# Mutating a minibinder against ribonuclease P protein

The target was the ribonuclease P protein component from Alphaproteobacteria.

Target sequence: MERIVKRQDFLAAAKSSSFAARGVVVQMRDRKDEKPARAGFTVTKKLGGAVTRNRIKRRLREAARLTLPELAEPGRDYVLIGRAKGLERPFSSLQNDIRTALKRLHTTDR

Starting binder: DEKEEEFLYDAIDKMADLAEAGNFDGFNKLAKDVNAILYKDGSPYIATYTAEKDGVIRKIEKRPNQ

This is the structural model for those sequences.
């Protein structure tokens, strides 16, 4: 799955539909094209210093690697944002948070 | 604006906390503040926020024409 890298694409997702689960917020932007789905990952500065934020990002990236390939839809950008409550959340629960978020976002988008 | 971006990222997290605590007055007040930033005068869109058992959903909807 491709990665979102440009700041403007993260900002566009921030103004799009979203679902805030217990450990993660997922933002979904419809690009209105047929290109592959993309994933982006971010963590606010409030969650801690660089070591803590990088740990959260790594957990989110790995959880997404195990969940998004089967759930993500072409033409859409998904931005995953770490929450403080997700820092010590079991990894399997974090995966389920992502699944719940995508299912809900796809249902609402219809 | 960098301050607006940080506010927006924090807001949905805070709304989820407020809903979990049962503080729906605070939830609704924050939703109004977020919409004022996201969809200033002239925008054809508005965000609606719903607190659910498993989290908070934000939907982007087109304003009714007047």
């Amino acid at each position: 799955m491709e990665r979102i890298v440009k700041r403007q694409d993260f900002l566009a997702a921030a103004k799009s539909s979203s679902f805030a689960a217990r450990g993660v917020v997922v933002q979904m932007r419809d690009r209105k094209d047929e290109k592959p789905a993309r994933a982006g990952f971010t963590v606010t500065k409030k969650l801690g210093g660089a070591v803590t934020r990088n740990r959260i990002k790594r957990r989110l990236r790995e959880a997404a690697r195990l969940t998004l390939p089967e759930l993500a839809e072409p033409g859409r950008d998904y931005v995953l944002i770490g929450r403080a409550k997700g820092l010590e959340r079991p990894f399997s629960s974090l995966q389920n948070d992502i699944r719940t978020a995508l299912k809900r976002l796809h249902t609402t988008d219809r | 604006d960098e301050k607006e971006e940080e506010f927006l990222y924090d807001a949905i997290d805070k709304m989820a906390d407020l809903a979990e605590a049962g503080n729906f007055d605070g939830f609704n007040k924050l939703a109004k503040d977020v919409n004022a930033i996201l969809y200033k005068d002239g925008s054809p869109y508005i965000a609606t926020y719903t607190a659910e058992k498993d989290g908070v959903i934000r939907k982007i909807e087109k304003r009714p024409n007047q």

All structures and binding changes described here were predicted by computation, not measured.

## Glu20→Trp

The binder's Glu20, in helix 1, formed a salt bridge with target Lys85. Replacing it with tryptophan left predicted binding about the same. Trp20 lay against target Arg22 instead, perhaps trading an ion pair for packing of similar value. The starting design was kept.

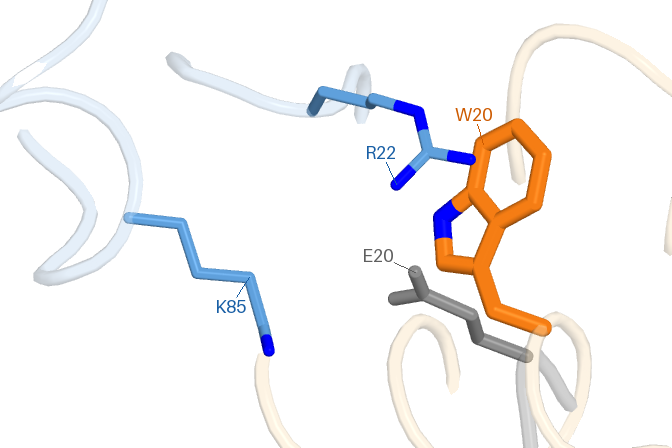
Glu20→Trp, with the old side chain gray, the new one orange, and target Arg22 and Lys85 blue. Each close-up shows one of several predicted models, with close polar atoms joined by dashes; a bond that most other predictions lack is treated as absent in the text.

## Tyr9→Arg + Phe24→Asp

Tyr9 in helix 1 rested on target Ala14 and Ile81, while Phe24 in helix 2 had no lasting target contact. The mutant scored level with the start. Arg9 retained only Ile81, but a new salt bridge from binder Glu6 to target Lys45 may have compensated.

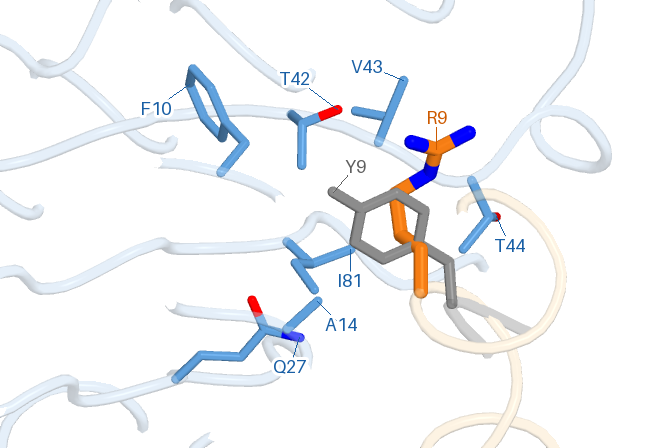
Tyr9→Arg near target Ala14, Thr44 and Ile81.

## Asp13→Arg + Lys59→Ala

Asp13 in helix 1 held target Arg83 through packing, a salt bridge and a backbone hydrogen bond; Lys59 in strand 2 touched target Thr108. The pair was predicted to weaken binding greatly. The binder could not be placed reliably, so repulsion between Arg13 and target Arg83 remained a conjecture.

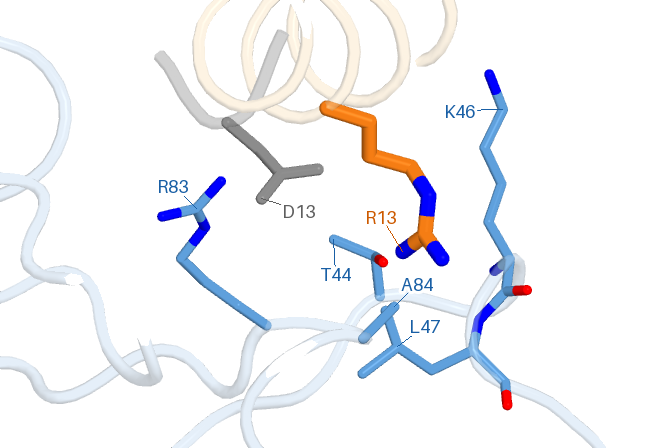
Asp13→Arg laid onto the earlier pose, near target Lys46 and Arg83.

## Val56→Phe

Val56 in strand 2 paired its backbone with that of target Ala20. Phenylalanine was computed to be neutral. The hydrogen bond survived, as main-chain bonds often do, and added packing against Ala20 brought no evident net benefit.

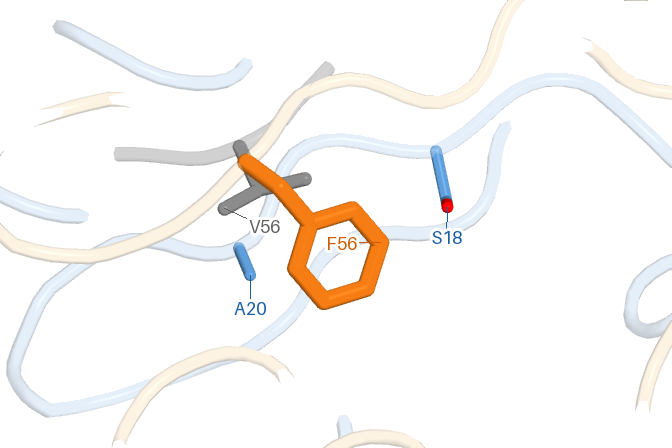
Val56→Phe beside target Ser18 and Ala20.

## Asp13→Trp

This mutation put a large aromatic group in place of the acid paired with target Arg83. Expected affinity hardly changed. Trp13 spread over target residues Arg22 through Val25, Gly82 and Arg83, and this packing probably offset the lost polar bonds.

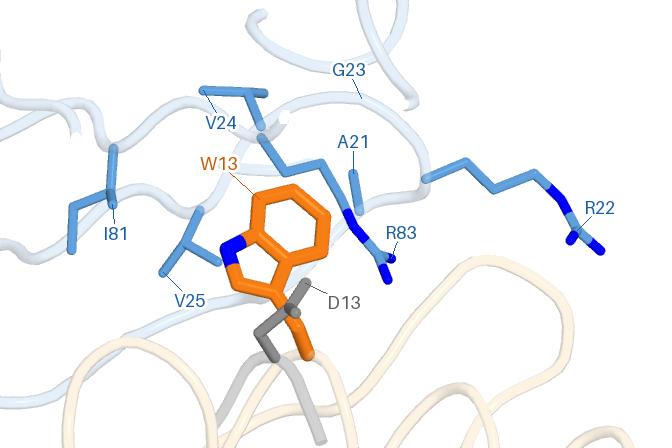
Asp13→Trp among target Arg22, Val25 and Arg83.

## Tyr9→Arg + Asp10→Glu + Lys14→Thr

Along helix 1, Tyr9 touched target Ala14 and Ile81, Asp10 formed a salt bridge with target Lys46, and Lys14 sat near that same positive charge. By the score, the mutant tied with the start. Thr14 hydrogen-bonded to Lys46 and Glu10 to the backbone of target Lys45, but the salt bridge and Ala14 contact of the old residues vanished. Gains and losses apparently cancelled.

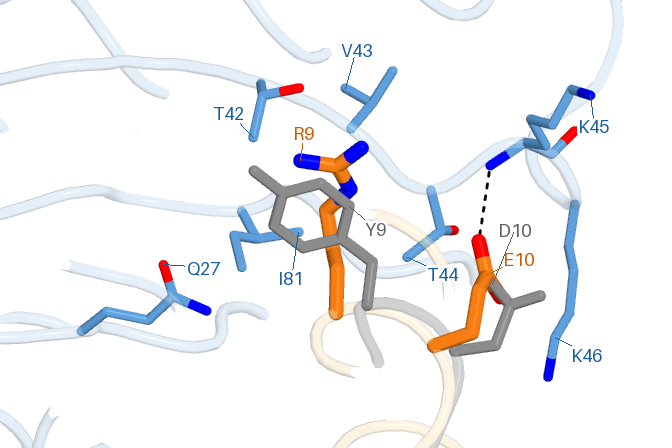
Tyr9→Arg + Asp10→Glu near target Thr44, Lys45, Lys46 and Ile81.

## Leu38→Glu + Gly55→Lys

Leu38 in helix 2 leaned on target Lys15, and Gly55 in strand 2 grazed target Phe19 and Ala20. The combination was computed to be highly unfavorable, and no dependable complex emerged. Lysine may have crowded the paired strands where glycine had fitted, though neither mutation was tested alone.

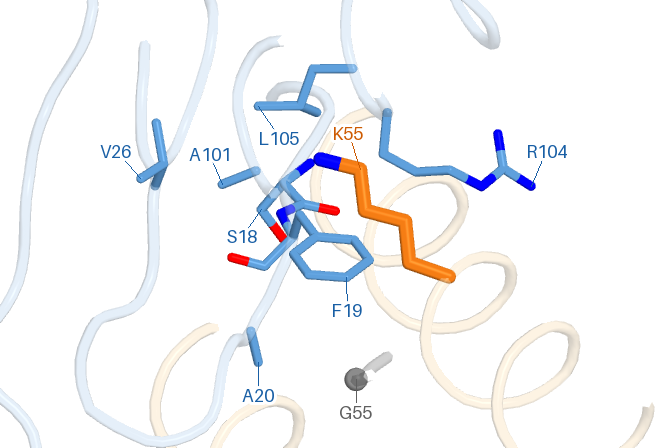
Gly55→Lys superimposed on the earlier pose, near target Phe19, Ala20 and Arg104.

## Glu2→Lys + Asp10→Ser

Glu2 in helix 1 brushed target Lys45, and Asp10 paired with target Lys46. Predicted binding was essentially unchanged. Lys2 found no steady partner and Ser10 scarcely reached Lys46, but binder Asp54 gained a salt bridge with target Arg104, possibly making up the difference.

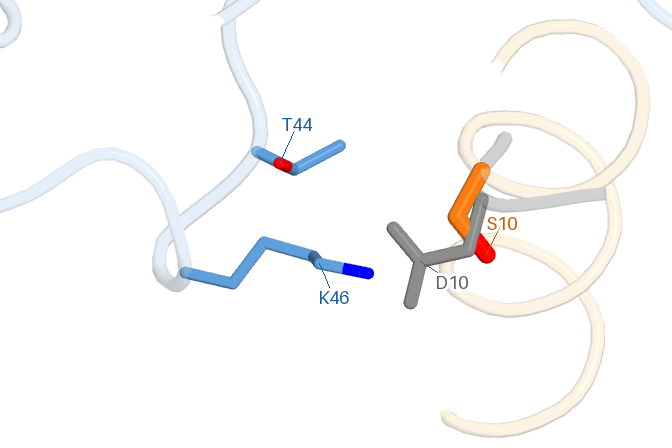
Asp10→Ser beside target Thr44 and Lys46.

## Tyr9→Phe + Ala16→Thr + Glu52→Trp

Tyr9 contacted target Ala14 and Ile81, Ala16 in helix 1 lightly met target Ala20 and Arg83, and Glu52 in strand 1 formed an ion pair with target Arg104. The mutations were expected to reduce affinity sharply. No trustworthy pose was available to explain why; extra bulk at position 16 or 52 was one possibility.

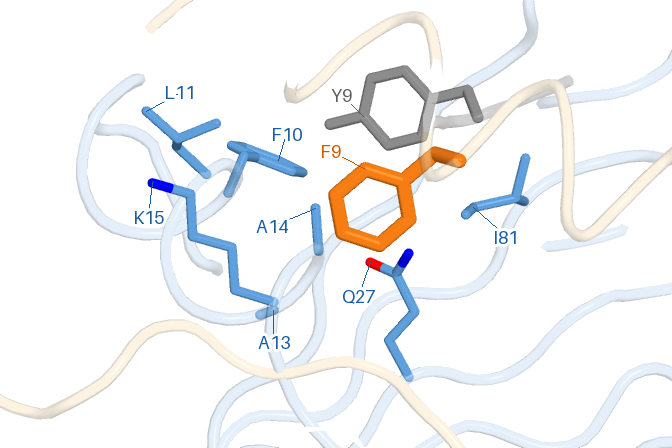
Tyr9→Phe placed on the earlier pose, near target Ala14 and Ile81.

## Tyr9→Glu + Glu20→Pro + Arg58→Pro

Tyr9 touched target Ala14 and Ile81, and Glu20 paired with target Lys85. Arg58 in strand 2 hydrogen-bonded to the backbones of target Ala14 and Ser16, and through its own backbone to target Ser18. The mutant was inferior by the score. Glu9 kept Ile81, Pro20 lost contact, and Pro58 merely touched target Ala20. Proline lacks an amide hydrogen, so disrupted strand pairing plausibly contributed.

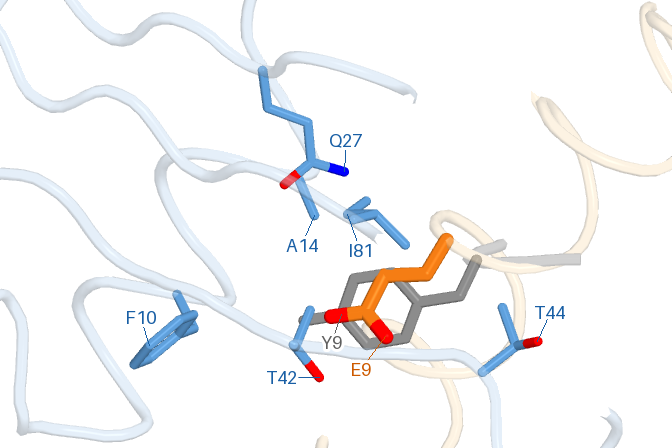
Tyr9→Glu near target Ala14, Thr44 and Ile81.

## Asp13→Lys + Lys59→His

Asp13 engaged target Arg83, and Lys59 lay against target Thr108. These replacements were predicted to weaken binding. Both new residues still touched those partners, but Lys13 made neither the salt bridge nor the hydrogen bond. Since tryptophan had been tolerated there, positive charge beside Arg83 seemed a likely liability, although His59 could have shared the blame.

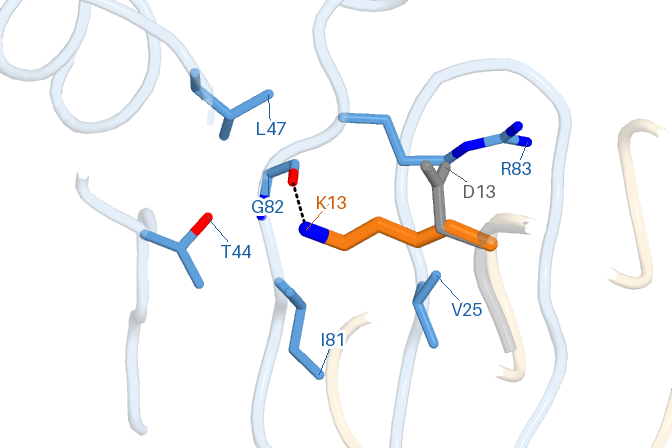
Asp13→Lys near target Val25, Gly82 and Arg83.

## Asp17→Trp + Arg58→Tyr

Asp17 in helix 1 bridged target Arg83 and Lys85, while Arg58 bonded to the target backbone at Ala14, Ser16 and Ser18. The mutant scored far below the start, still the best design so far. Its placement was uncertain; lost charge pairing or the two bulky rings could have been responsible.

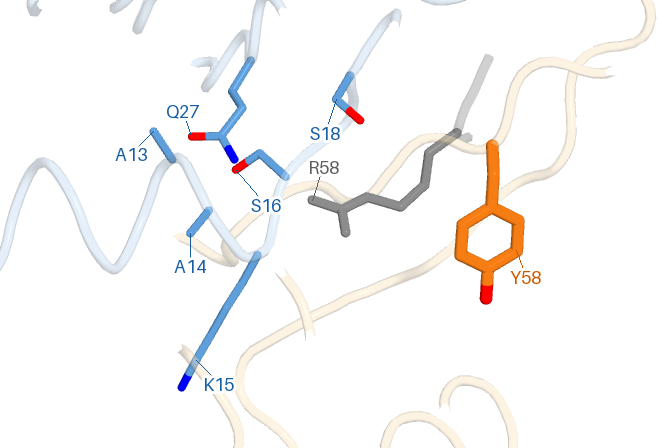
Arg58→Tyr overlaid on the earlier pose, near target Ala14, Ser16 and Ser18.

## Arg58→Gln

Here Arg58, with its hydrogen bonds to target Ala14, Ser16 and Ser18, became a shorter, neutral residue. The mutation was predicted to strengthen binding greatly, and the mutant became the best design so far. Gln58 kept only the backbone pairing with Ser18. Elsewhere, binder Glu4 gained a salt bridge with target Lys15, which binder Leu38 no longer touched.

Removing a positive charge near a basic surface may have outweighed the lost hydrogen bonds. Proline and tyrosine had also removed that charge, but they came with other mutations and may have fitted the strand less well.

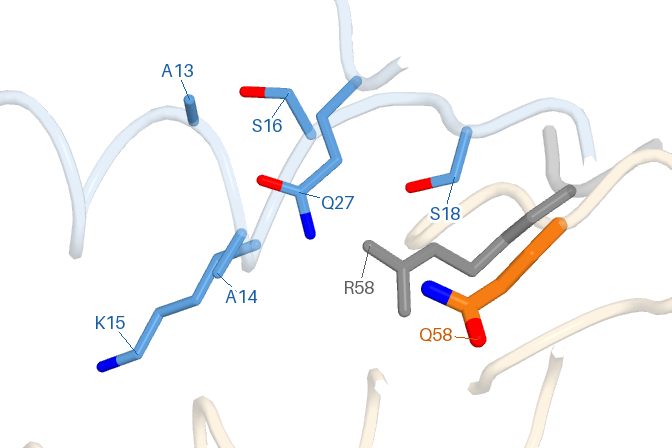
Arg58→Gln beside target Ala14, Lys15, Ser16 and Ser18.

## Lys59→Thr

In the Gln58 design, the neighboring Lys59 rested on target Thr108. Threonine was expected to reduce affinity severely, and lysine was retained. Thr59 made no persistent contact, and binder Glu4, Glu5 and Ile12 each lost some packing. The short, branched side chain may have shifted how the binder sat, though the contacts hardly explained so large a loss.

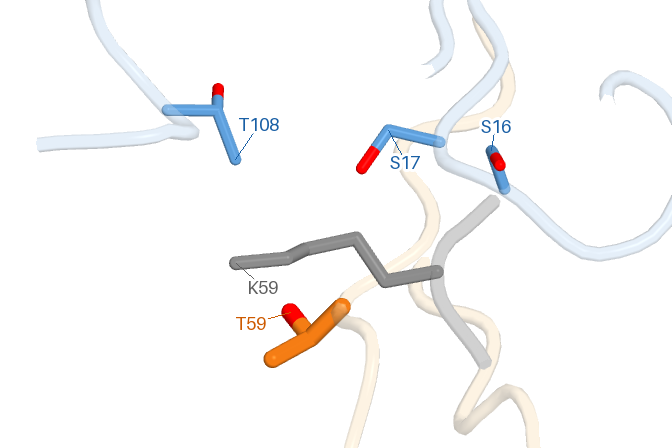
Lys59→Thr near target Ser16, Ser17 and Thr108.

## Glu5→Ala + Asp13→Ser + Glu52→Phe

In the best design so far, Glu5 in helix 1 lay against target Leu11 and Ala14, while Asp13 and Glu52 formed salt bridges with target Arg83 and Arg104, respectively. The set was computed to be favorable and was carried forward. Ala5 only skimmed its old partners, Ser13 preserved the backbone hydrogen bond to Arg83, and Phe52 packed against Arg104. Binder Ile57 also reached target Leu105. Taking an acid off a nonpolar patch or laying a ring against arginine could have helped, but no mutation was isolated.

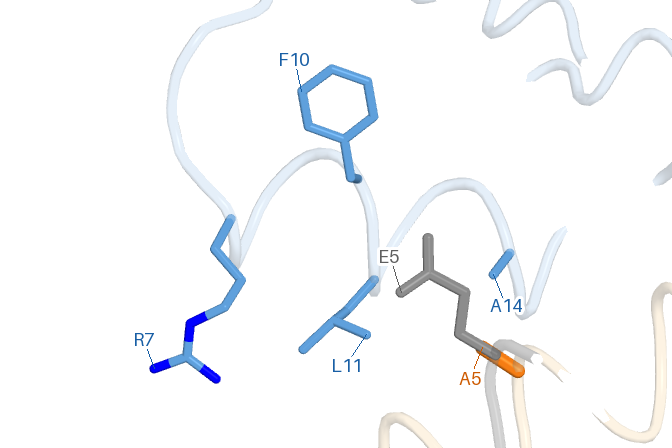
Glu5→Ala near target Arg7, Leu11 and Ala14.

## Tyr9→Phe + Ile12→Val

Tyr9 now contacted target Val25, Thr44 and Ile81 and hydrogen-bonded to the backbone of target Gly82. Ile12, a helical turn away, touched target Ser18, Phe19, Ala20 and Val25. The pair was expected to enhance affinity and was kept. Phe9 held the same packing without the hydrogen bond, and Val12 touched only Ala20 and Val25. Fewer contacts did not explain the gain; perhaps the smaller side chains together fitted this largely nonpolar patch more easily.

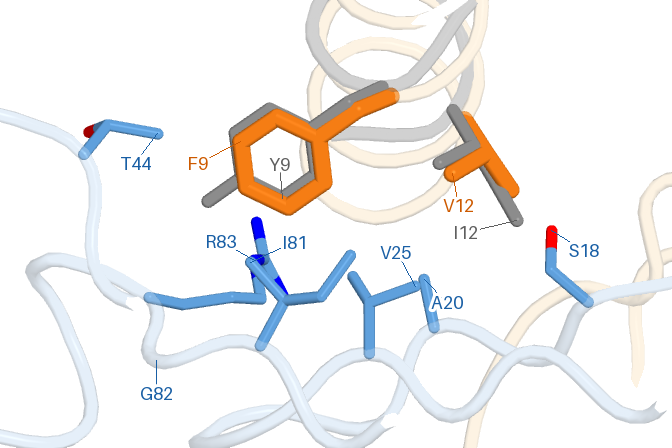
Tyr9→Phe + Ile12→Val among target Ala20, Val25, Thr44 and Ile81.

## What the target wants from a binder

The overall best design, far superior to the start by the score, carried Glu5→Ala + Tyr9→Phe + Ile12→Val + Asp13→Ser + Glu52→Phe + Arg58→Gln. Its interface was predicted with confidence.

Final binder: DEKEAEFLFDAVSKMADLAEAGNFDGFNKLAKDVNAILYKDGSPYIATYTAFKDGVIQKIEKRPNQ

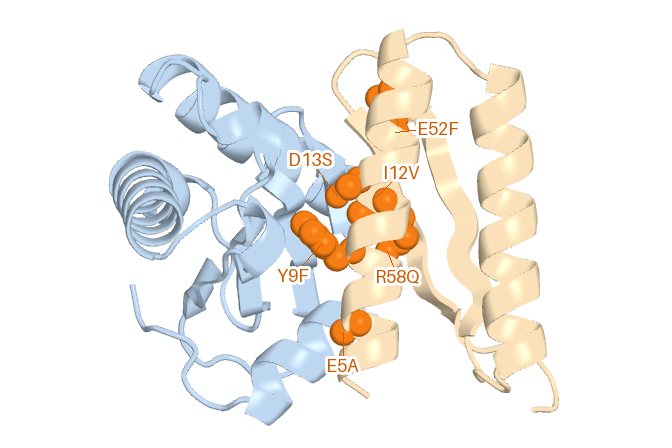
The final complex, with the target pale blue, the binder pale orange and the mutated side chains as orange spheres.

In helix 1, the predictions favored nonpolar side chains such as Phe9 and Val12 over target Ala20, Val25 and Ile81, with a small residue at position 5 and serine at 13. Acids surrounded this core: binder Glu2, Glu4 and Asp10 paired with target Arg7, Lys15 and Lys46, respectively, while binder Asp17 and Glu20 engaged target Arg83, Lys85 and Arg22 between them.

In the strands, they favored backbone pairing from binder positions 56 and 58 to target Ala20 and Ser18, with neutral glutamine at 58 giving the clearest single gain. Hydrophobic Ile57 covered target Phe19 and Leu105, and aromatic Phe52 met target Arg104. Lysine was preferred at 59, although its Thr108 contact was not among those in the final complex.

The predictions argued most directly against threonine at 59. Less certainly, because these came only in combinations, they disfavored positive charge at 13, added bulk at 16, 17 or 55, and proline or tyrosine at 58.